# Side-chain swaps in a minibinder against ThiS

The starting design is a 94-residue minibinder modelled against ThiS, a bacterial thiamine biosynthesis protein.

Target: MITVKVNGKDKEMKENASIADFLKSNNIDPIGVTVEYNFEVINAGSITEIMLKDGDTLEVLRFVGGG

Starting design: DLKRIVEEKQDNPYKIYDEDDDTEYEFLFYFEEDDDGEYIDVYVKLDGKNVEEEIKLIGSFKVEEMKALVRFGDFLLDIKIEDDKLNYEVYKRP

Computed backbone of the complex, before any changes:
């Protein structure tokens, strides 16, 4: 079990999970969210490749605007 | 050139209304220069019934960095400078 801070709250999860695995396990559609991993916004192609580690920080966000 | 483009963007600000706190959010960018170089100040302007402070400086970054992530509460601004243009995307925790 590892601990990841998700949207400011500590969450325990099993080891060897990708960001994509986390989203799936929590019924979050990766289409429609943006992920900030350890203070970097990452592209959608990276969510299957990045493996979550103990102490990681994850922000699951939605786009609300821009210019 | 960047100074002019940033100043023009302020004439057409993107406004975000948040129903949860009945507040309108507007992000503003100001080009500045000092002895250490060129930088961008980032402000948020708030308009709502329970808002006491209407304009806040929320971040600053050097133009040479070409990008910044600026957080304000549940909002995240992803800011990039490309070809003397400043573009940004705003995200929010659901």
């Amino acid at each position: 079990m590892i601990t990841v801070k998700v949207n400011g709250k500590d969450k325990e999860m099993k080891e060897n999970a990708s960001i994509a695995d986390f989203l799936k396990s929590n019924n979050i559609d990766p289409i429609g969210v943006t992920v900030e991993y350890n203070f970097e916004v990452i592209n959608a192609g990276s969510i299957t490749e990045i493996m979550l580690k103990d102490g990681d920080t994850l922000e699951v966000l939605r786009f609300v605007g821009g210019g | 050139d960047l100074k002019r483009i940033v100043e023009e963007k302020q004439d057409n600000p993107y406004k975000i209304y948040d129903e949860d706190d009945d507040t309108e959010y507007e992000f503003l960018f100001y080009f500045e220069e000092d002895d250490d170089g060129e930088y961008i100040d980032v402000y948020v302007k708030l308009d709502g019934k329970n808002v006491e402070e209407e304009i806040k400086l929320i971040g600053s970054f050097k133009v040479e960095e070409m990008k910044a992530l600026v957080r304000f509460g549940d909002f995240l601004l992803d800011i990039k400078i490309e070809d003397d243009k400043l573009n940004y995307e705003v995200y929010k925790r659901p």

The binder's last strand, Tyr88 to Arg93, lies along the target's C-terminal stretch, pairing backbone to backbone with Arg62, Val64, Gly65 and Gly67. From neighboring strands, binder Phe75 rests on target Val64, and binder Leu76 on target Glu36 and Leu61.

Every structure and binding outcome here is a computational prediction, not a measurement. Each round swaps binder residues in the current lead, the best design so far.

## 1. R71H

Binder Arg71, on strand 5, forms a salt bridge with target Glu36. Under R71H, predicted affinity moves upward, and the variant becomes the current lead. His71 hydrogen-bonds to the same glutamate. Its shorter, less flexible side chain may hold that partner at a lower cost in lost motion.

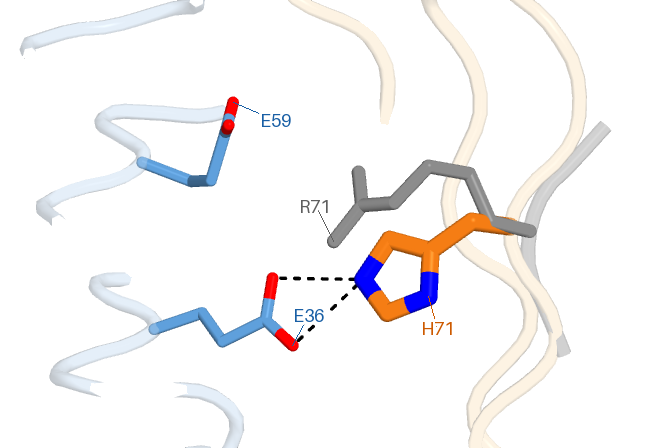
R71H near target Glu36 and Glu59, with the old side chain gray, the new one orange and target residues blue. Each close-up shows one of several predicted models, with close polar atoms joined by dashes; the discussion ignores those that don't recur across predictions.

## 2. E89V

Binder Glu89, on the last strand, lies against target Phe63. In the E89V variant, the modelled bond with the target is about as strong as in the current lead, which stays. Valine touches the same ring, suggesting that this contact needs no charge.

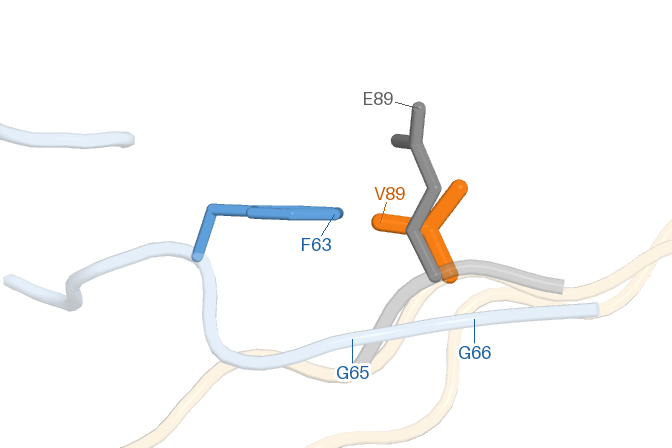
E89V beside target Phe63, Gly65 and Gly66.

## 3. I16S, Y88K and K92S

Binder Ile16, on strand 1, and Lys92 both touch target Val64, and Lys92 also pairs with the Arg62 backbone. Binder Tyr88 covers target Gly66 and Gly67. These swaps render the binder far less potent in the prediction, and are dropped. No reliable bound arrangement emerges. Removing nonpolar surface at three sites may be too much, though their shares cannot be separated.

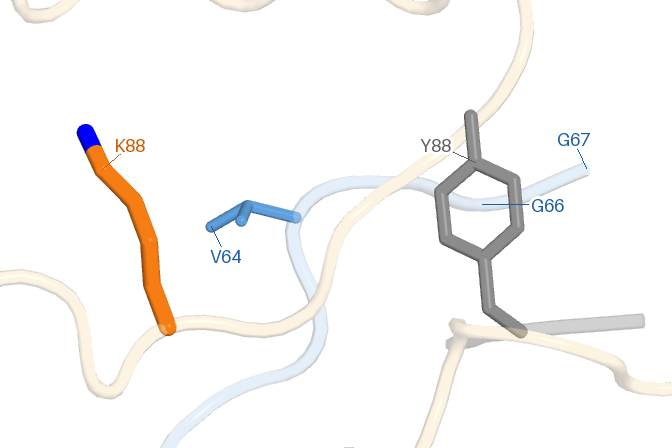
Y88K, laid onto the earlier design's pose, with target Val64, Gly66 and Gly67.

## 4. L86K

Binder Leu86, early in the last strand, only grazes target Gly67. L86K is a probable wash for binding, and the current lead stays. Lys86 finds no lasting partner, so the leucine's faint contact seems dispensable.

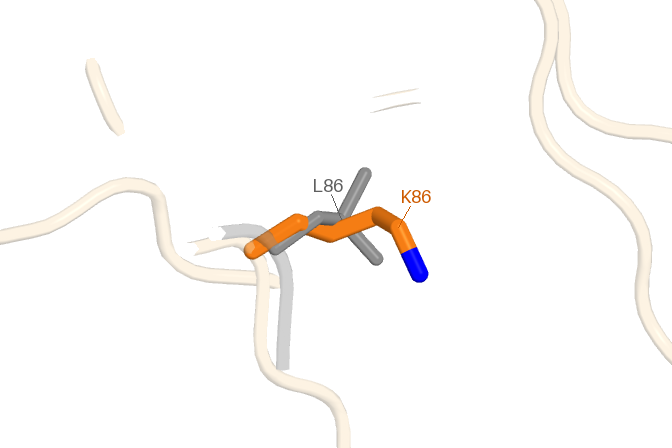
L86K, with no target residue close enough to draw.

## 5. Y14K and V90Y

Binder Tyr14, in a loop, rests on target Gly65 and Gly66. Binder Val90 packs and pairs with target Val64 and Gly65. Under these swaps, computed affinity falls, and neither is kept.

Lys14 only brushes the glycine tail. Tyr90 keeps the backbone bonds but stops packing on Gly65, and binder Phe75 leaves Val64. The large ring may disturb this close fit, at a cost that new salt bridges from binder Asp18 and Asp20 to target Arg62 do not repay.

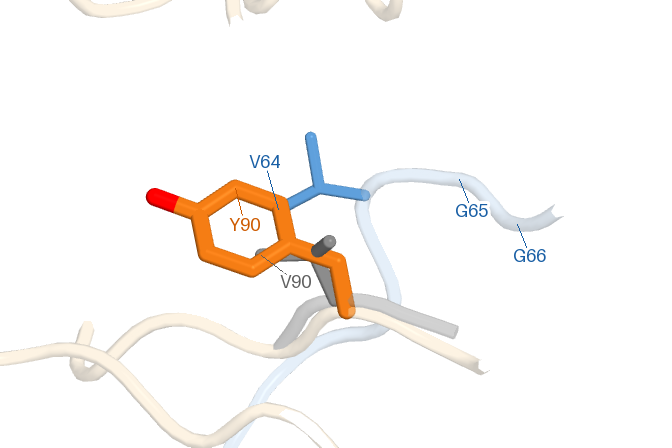
V90Y with target Val64, Gly65 and Gly66.

## 6. K9M

Binder Lys9, in the first helix, makes glancing contact with target Gly67. The K9M variant is predicted to bind about as strongly as the current lead and is not kept. Met9 has no steady target contact, probably leaving its nonpolar chain little to bury against.

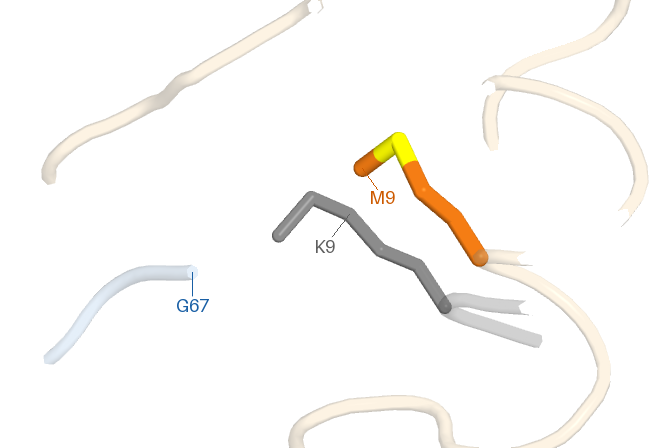
K9M near target Gly67.

## 7. Y91F

Binder Tyr91 sits against target Thr34, Leu61, Arg62 and Phe63. Y91F renders the binder neither more nor less potent in the model, so tyrosine stays. Phenylalanine touches the same residues, which suggests that the ring does the work and the hydroxyl adds little.

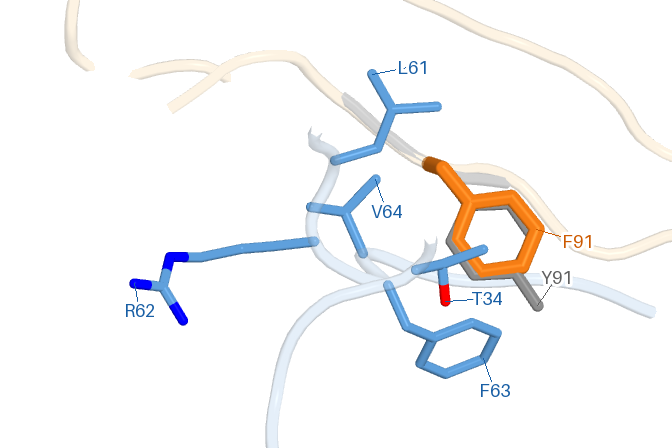
Y91F among target Thr34, Leu61, Arg62, Phe63 and Val64.

## 8. L76M, K92E and R93H

Binder Leu76 touches target Glu36 and Leu61, and binder Lys92 sits near the like charge of target Arg62. Binder Arg93 forms a salt bridge with target Glu59, hydrogen-bonds to the Asn7 backbone and packs on Asn7 and Leu61. The set is a probable large impairment to binding and is discarded.

Glu92 gains a salt bridge with Arg62. However, His93 loses the Asn7 backbone bond and holds Glu59 by just a hydrogen bond, Met76 leaves Glu36, and binder Phe75 leaves Val64. These losses apparently outweigh the better charge match.

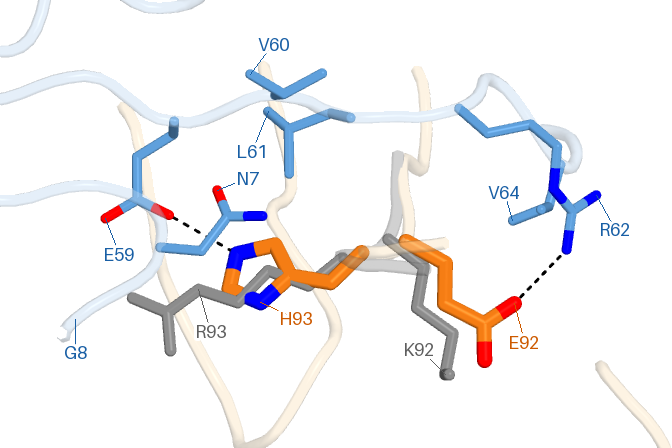
R93H and K92E with target Asn7, Glu59, Leu61, Arg62 and Val64.

## 9. E89Y and R93M

Binder Glu89 touches target Phe63, while binder Arg93 links target Asn7, Glu59 and Leu61. Under this pair, predicted affinity moves downward, and the current lead stays. Tyr89 still meets Phe63, but Met93 keeps only Leu61, and binder Leu69 loses target Val41. The likelier cause is methionine's inability to replace arginine's polar bonds, though neither swap is tested alone here.

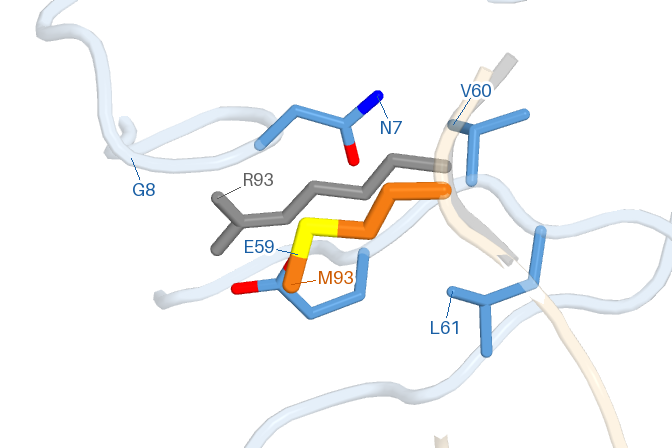
R93M near target Asn7, Glu59 and Leu61.

## 10. L76F, Y88F and K92R

Binder Leu76 lies on target Glu36 and Leu61, Tyr88 on the terminal glycines, and Lys92 beside Arg62 and Val64. In this variant, the computed bond is weaker than in the current lead, so it is set aside.

Phe88 and Arg92 reproduce the old contacts, while Phe76 shifts from Glu36 toward Glu59. Binder Asp78 gains target Val41, but binder Leu69 and Phe75 lose Val41 and Val64, respectively. The bulkier residue at 76 may be unsettling its neighbors.

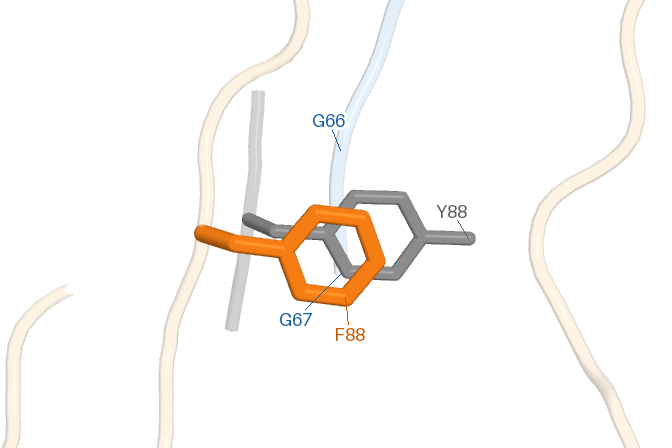
Y88F with target Gly66 and Gly67.

## 11. V90Q and K92F

Binder Val90 and Lys92 both touch target Val64 and supply backbone bonds in the middle of the strand pairing. The swaps render the binder much less potent by prediction, and are not kept. The model cannot place the variant with confidence, so no contacts explain the result. A polar glutamine may suit Val64 poorly, or phenylalanine may crowd it.

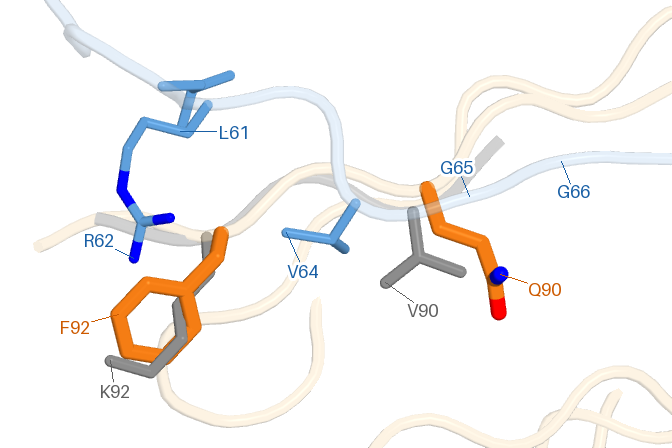
V90Q and K92F along target Leu61, Arg62, Val64, Gly65 and Gly66.

## 12. P94I

Pro94, the binder's final residue, lightly touches target Asn7, Val60 and Arg62. P94I is a probable improvement in binding and joins the current lead.

Ile94 makes backbone hydrogen bonds with Asn7 and Val60 and packs on Val33, Val60, Leu61 and Arg62, although binder Arg93 lets go of Leu61. Unlike proline, isoleucine has a backbone NH to donate. It probably both extends the strand pairing and covers a nonpolar patch.

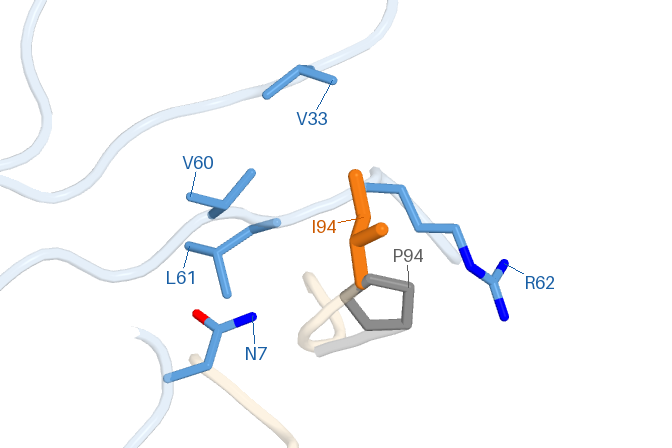
P94I among target Asn7, Val33, Val60, Leu61 and Arg62.

## 13. Y14E, T23I and E89M

Binder Tyr14 rests on target Gly65 and Gly66, and Glu89 on Phe63. Binder Thr23, on strand 2, has no lasting target contact. Under these swaps, modelled affinity rises, and all three are carried forward.

Glu14 touches only Gly66, Ile23 remains off the interface, and Met89 meets Phe63. Methionine may suit that ring and isoleucine may steady its own strand, but the contacts do not explain the gain.

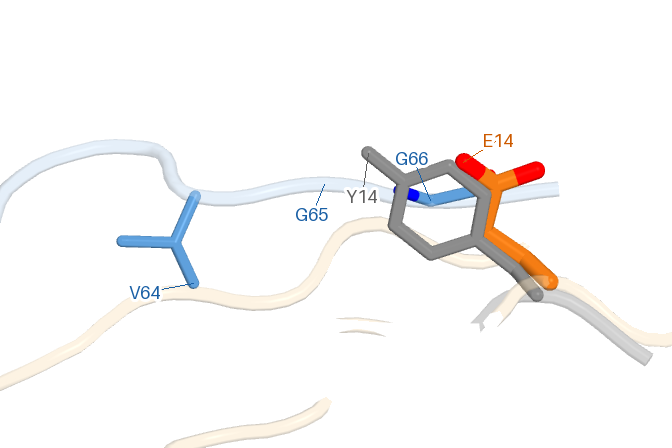
Y14E near target Val64, Gly65 and Gly66.

## 14. M89Y

Binder Met89 lies on target Phe63. In the M89Y variant, the predicted bond is about as strong as in the current lead, so methionine stays. Tyrosine keeps the contact. As with valine in round 2, the position appears tolerant, which further points to R93M as the trouble in round 9.

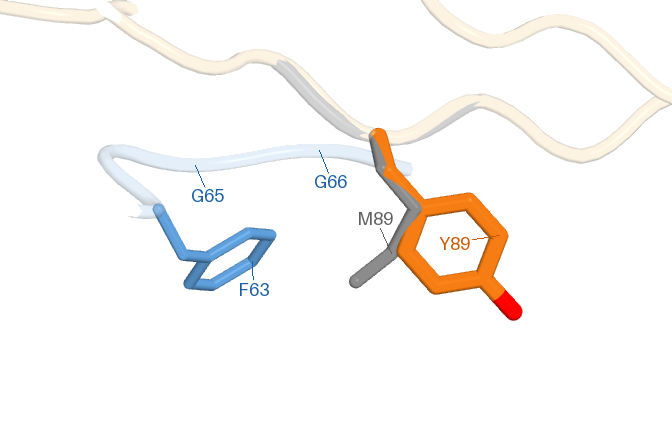
M89Y beside target Phe63, Gly65 and Gly66.

## 15. L69R and L76Y

Binder Leu69, on strand 5, touches target Val41, and Leu76 touches Glu36 and Leu61. The pair renders the binder less potent in the model and is dropped.

Arg69 trades Val41 for a salt bridge with Glu36, and Tyr76 hydrogen-bonds to Glu59. Meanwhile, binder His71 loses its bond to Glu36, binder Asp78 sits near that like charge, and binder Lys92 leaves Val64. The new polar links seem to displace more useful contacts.

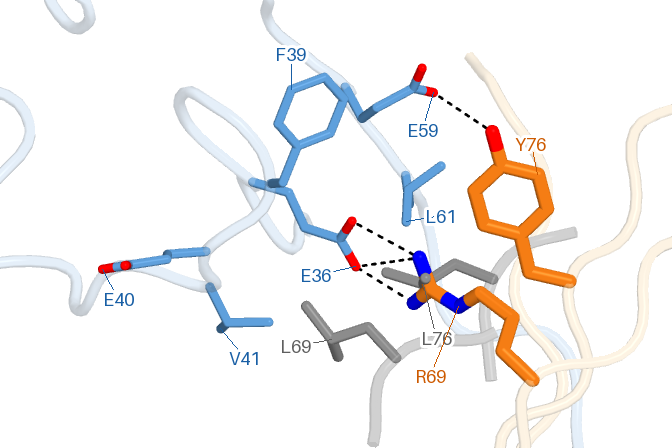
L76Y and L69R with target Glu36, Val41, Glu59 and Leu61.

## 16. Y88I and R93N

Binder Tyr88 covers target Gly66 and Gly67, and Arg93 engages Asn7 and Glu59. This pair is a probable impairment to binding, and the current lead stays.

Ile88 retains its backbone bond but no longer packs on the glycines. Asn93 hydrogen-bonds to Glu59, without the salt bridge or the Asn7 backbone bond. Binder Lys92 leaves Val64, and Ile94 exchanges Val33 for Ile28. New hydrogen bonds from binder Lys9 and Glu14 to the target's tail apparently cannot compensate.

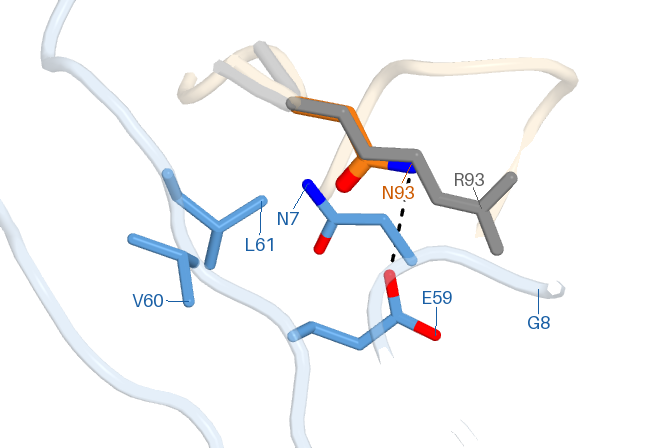
R93N near target Asn7, Glu59 and Leu61.

## 17. L69V, H71R and L86H

Binder Leu69 touches target Val41, His71 bonds to Glu36, and Leu86 skims Gly67. Under these swaps, predicted affinity drops sharply, and none is kept.

Val69 loses Val41 and only grazes Glu36, Arg71 restores the original salt bridge, and His86 stays marginal. Binder Glu14 gains a bond to the Gly66 backbone. Undoing round 1 probably accounts for part of the fall, and the shorter side chain at 69 may add to it.

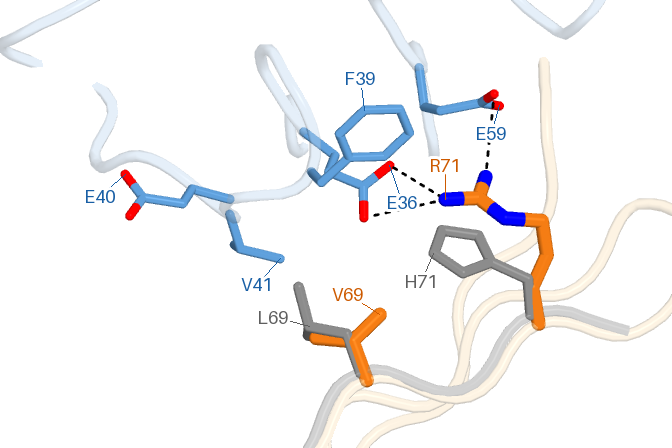
L69V and H71R near target Glu36, Phe39, Glu40, Val41 and Glu59.

## 18. Y88F, R93M and I94V

Binder Tyr88 lies on the target's terminal glycines, Arg93 holds Asn7 and Glu59, and Ile94 fills the patch around Val33 and Val60. In this variant, the modelled bond is weaker than in the current lead, which stays. Phe88 preserves its contacts, but Met93 only packs on Asn7, and Val94 no longer reaches Val33. Either loss could be responsible.

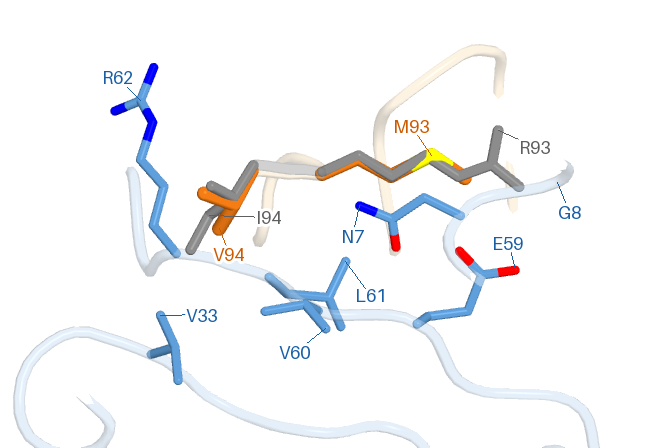
I94V and R93M with target Asn7, Val33, Glu59, Val60, Leu61 and Arg62.

## 19. Q10R and V90I

Binder Gln10, in the first helix, has no steady target contact, while Val90 packs and pairs with target Val64 and Gly65. These swaps render the binder more potent in the prediction, and both are kept.

Arg10 stays off the interface, Ile90 preserves valine's contacts, and binder His71 now also packs on Glu36. Isoleucine's extra carbon may tighten the fit while keeping a branched, strand-favoring shape, but neither swap is isolated.

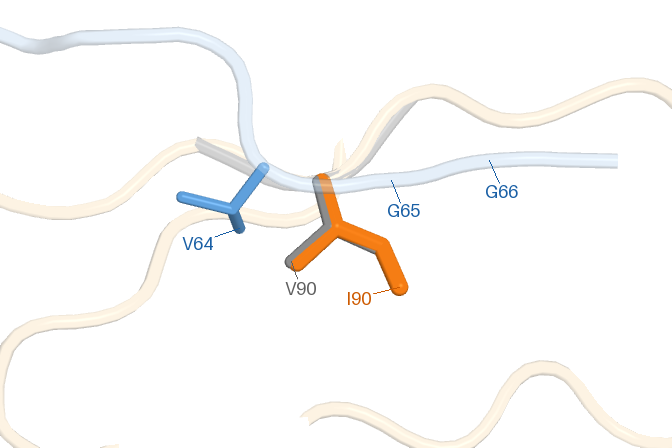
V90I against target Val64, Gly65 and Gly66.

## The best design

The round 19 variant is the best overall, carrying Q10R, Y14E, T23I, R71H, E89M, V90I and P94I. It is predicted to bind far better than the start, with a confidently modelled interface.

Final design: DLKRIVEEKRDNPEKIYDEDDDIEYEFLFYFEEDDDGEYIDVYVKLDGKNVEEEIKLIGSFKVEEMKALVHFGDFLLDIKIEDDKLNYMIYKRI

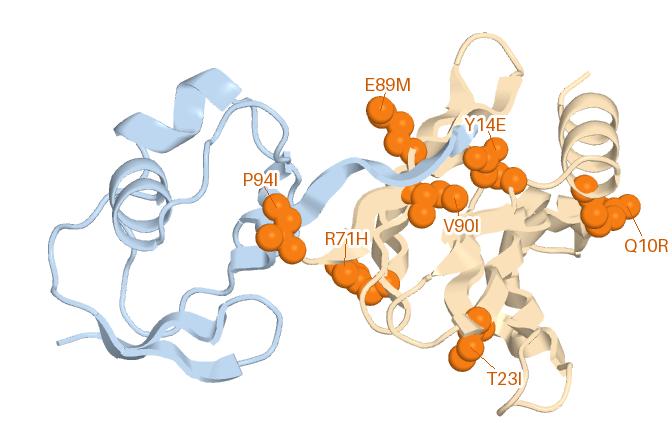
The final complex, with the target pale blue, the binder pale orange and side chains that differ from the start as orange spheres.

## What the target wants

The predictions favor a binder strand, residues 88 to 94, paired with the target from Val60 to Gly67. Along it, they favor an aromatic ring at 88 over the glycines, a branched nonpolar side chain at 90 against Val64, and tyrosine or phenylalanine at 91. Lysine at 92 remains despite nearby target Arg62. Arginine at 93 serves target Glu59 and Asn7, and isoleucine at 94 reaches Val33 and Val60. Binder positions 9, 86 and 89 look tolerant.

Beside that strand, the models prefer binder histidine at 71 for target Glu36, leucines at 69 and 76 for Val41 and Leu61, and Ile16 and Phe75 around Val64. His71 and Ile94 have the clearest support, since each improves predicted binding alone.

The predictions argue against proline at 94, losing Arg93, enlarging Leu76, and placing aromatic or polar residues at 90, although the last three rest on combined swaps. They also discourage adding salt bridges at the expense of existing packing and hydrogen bonds.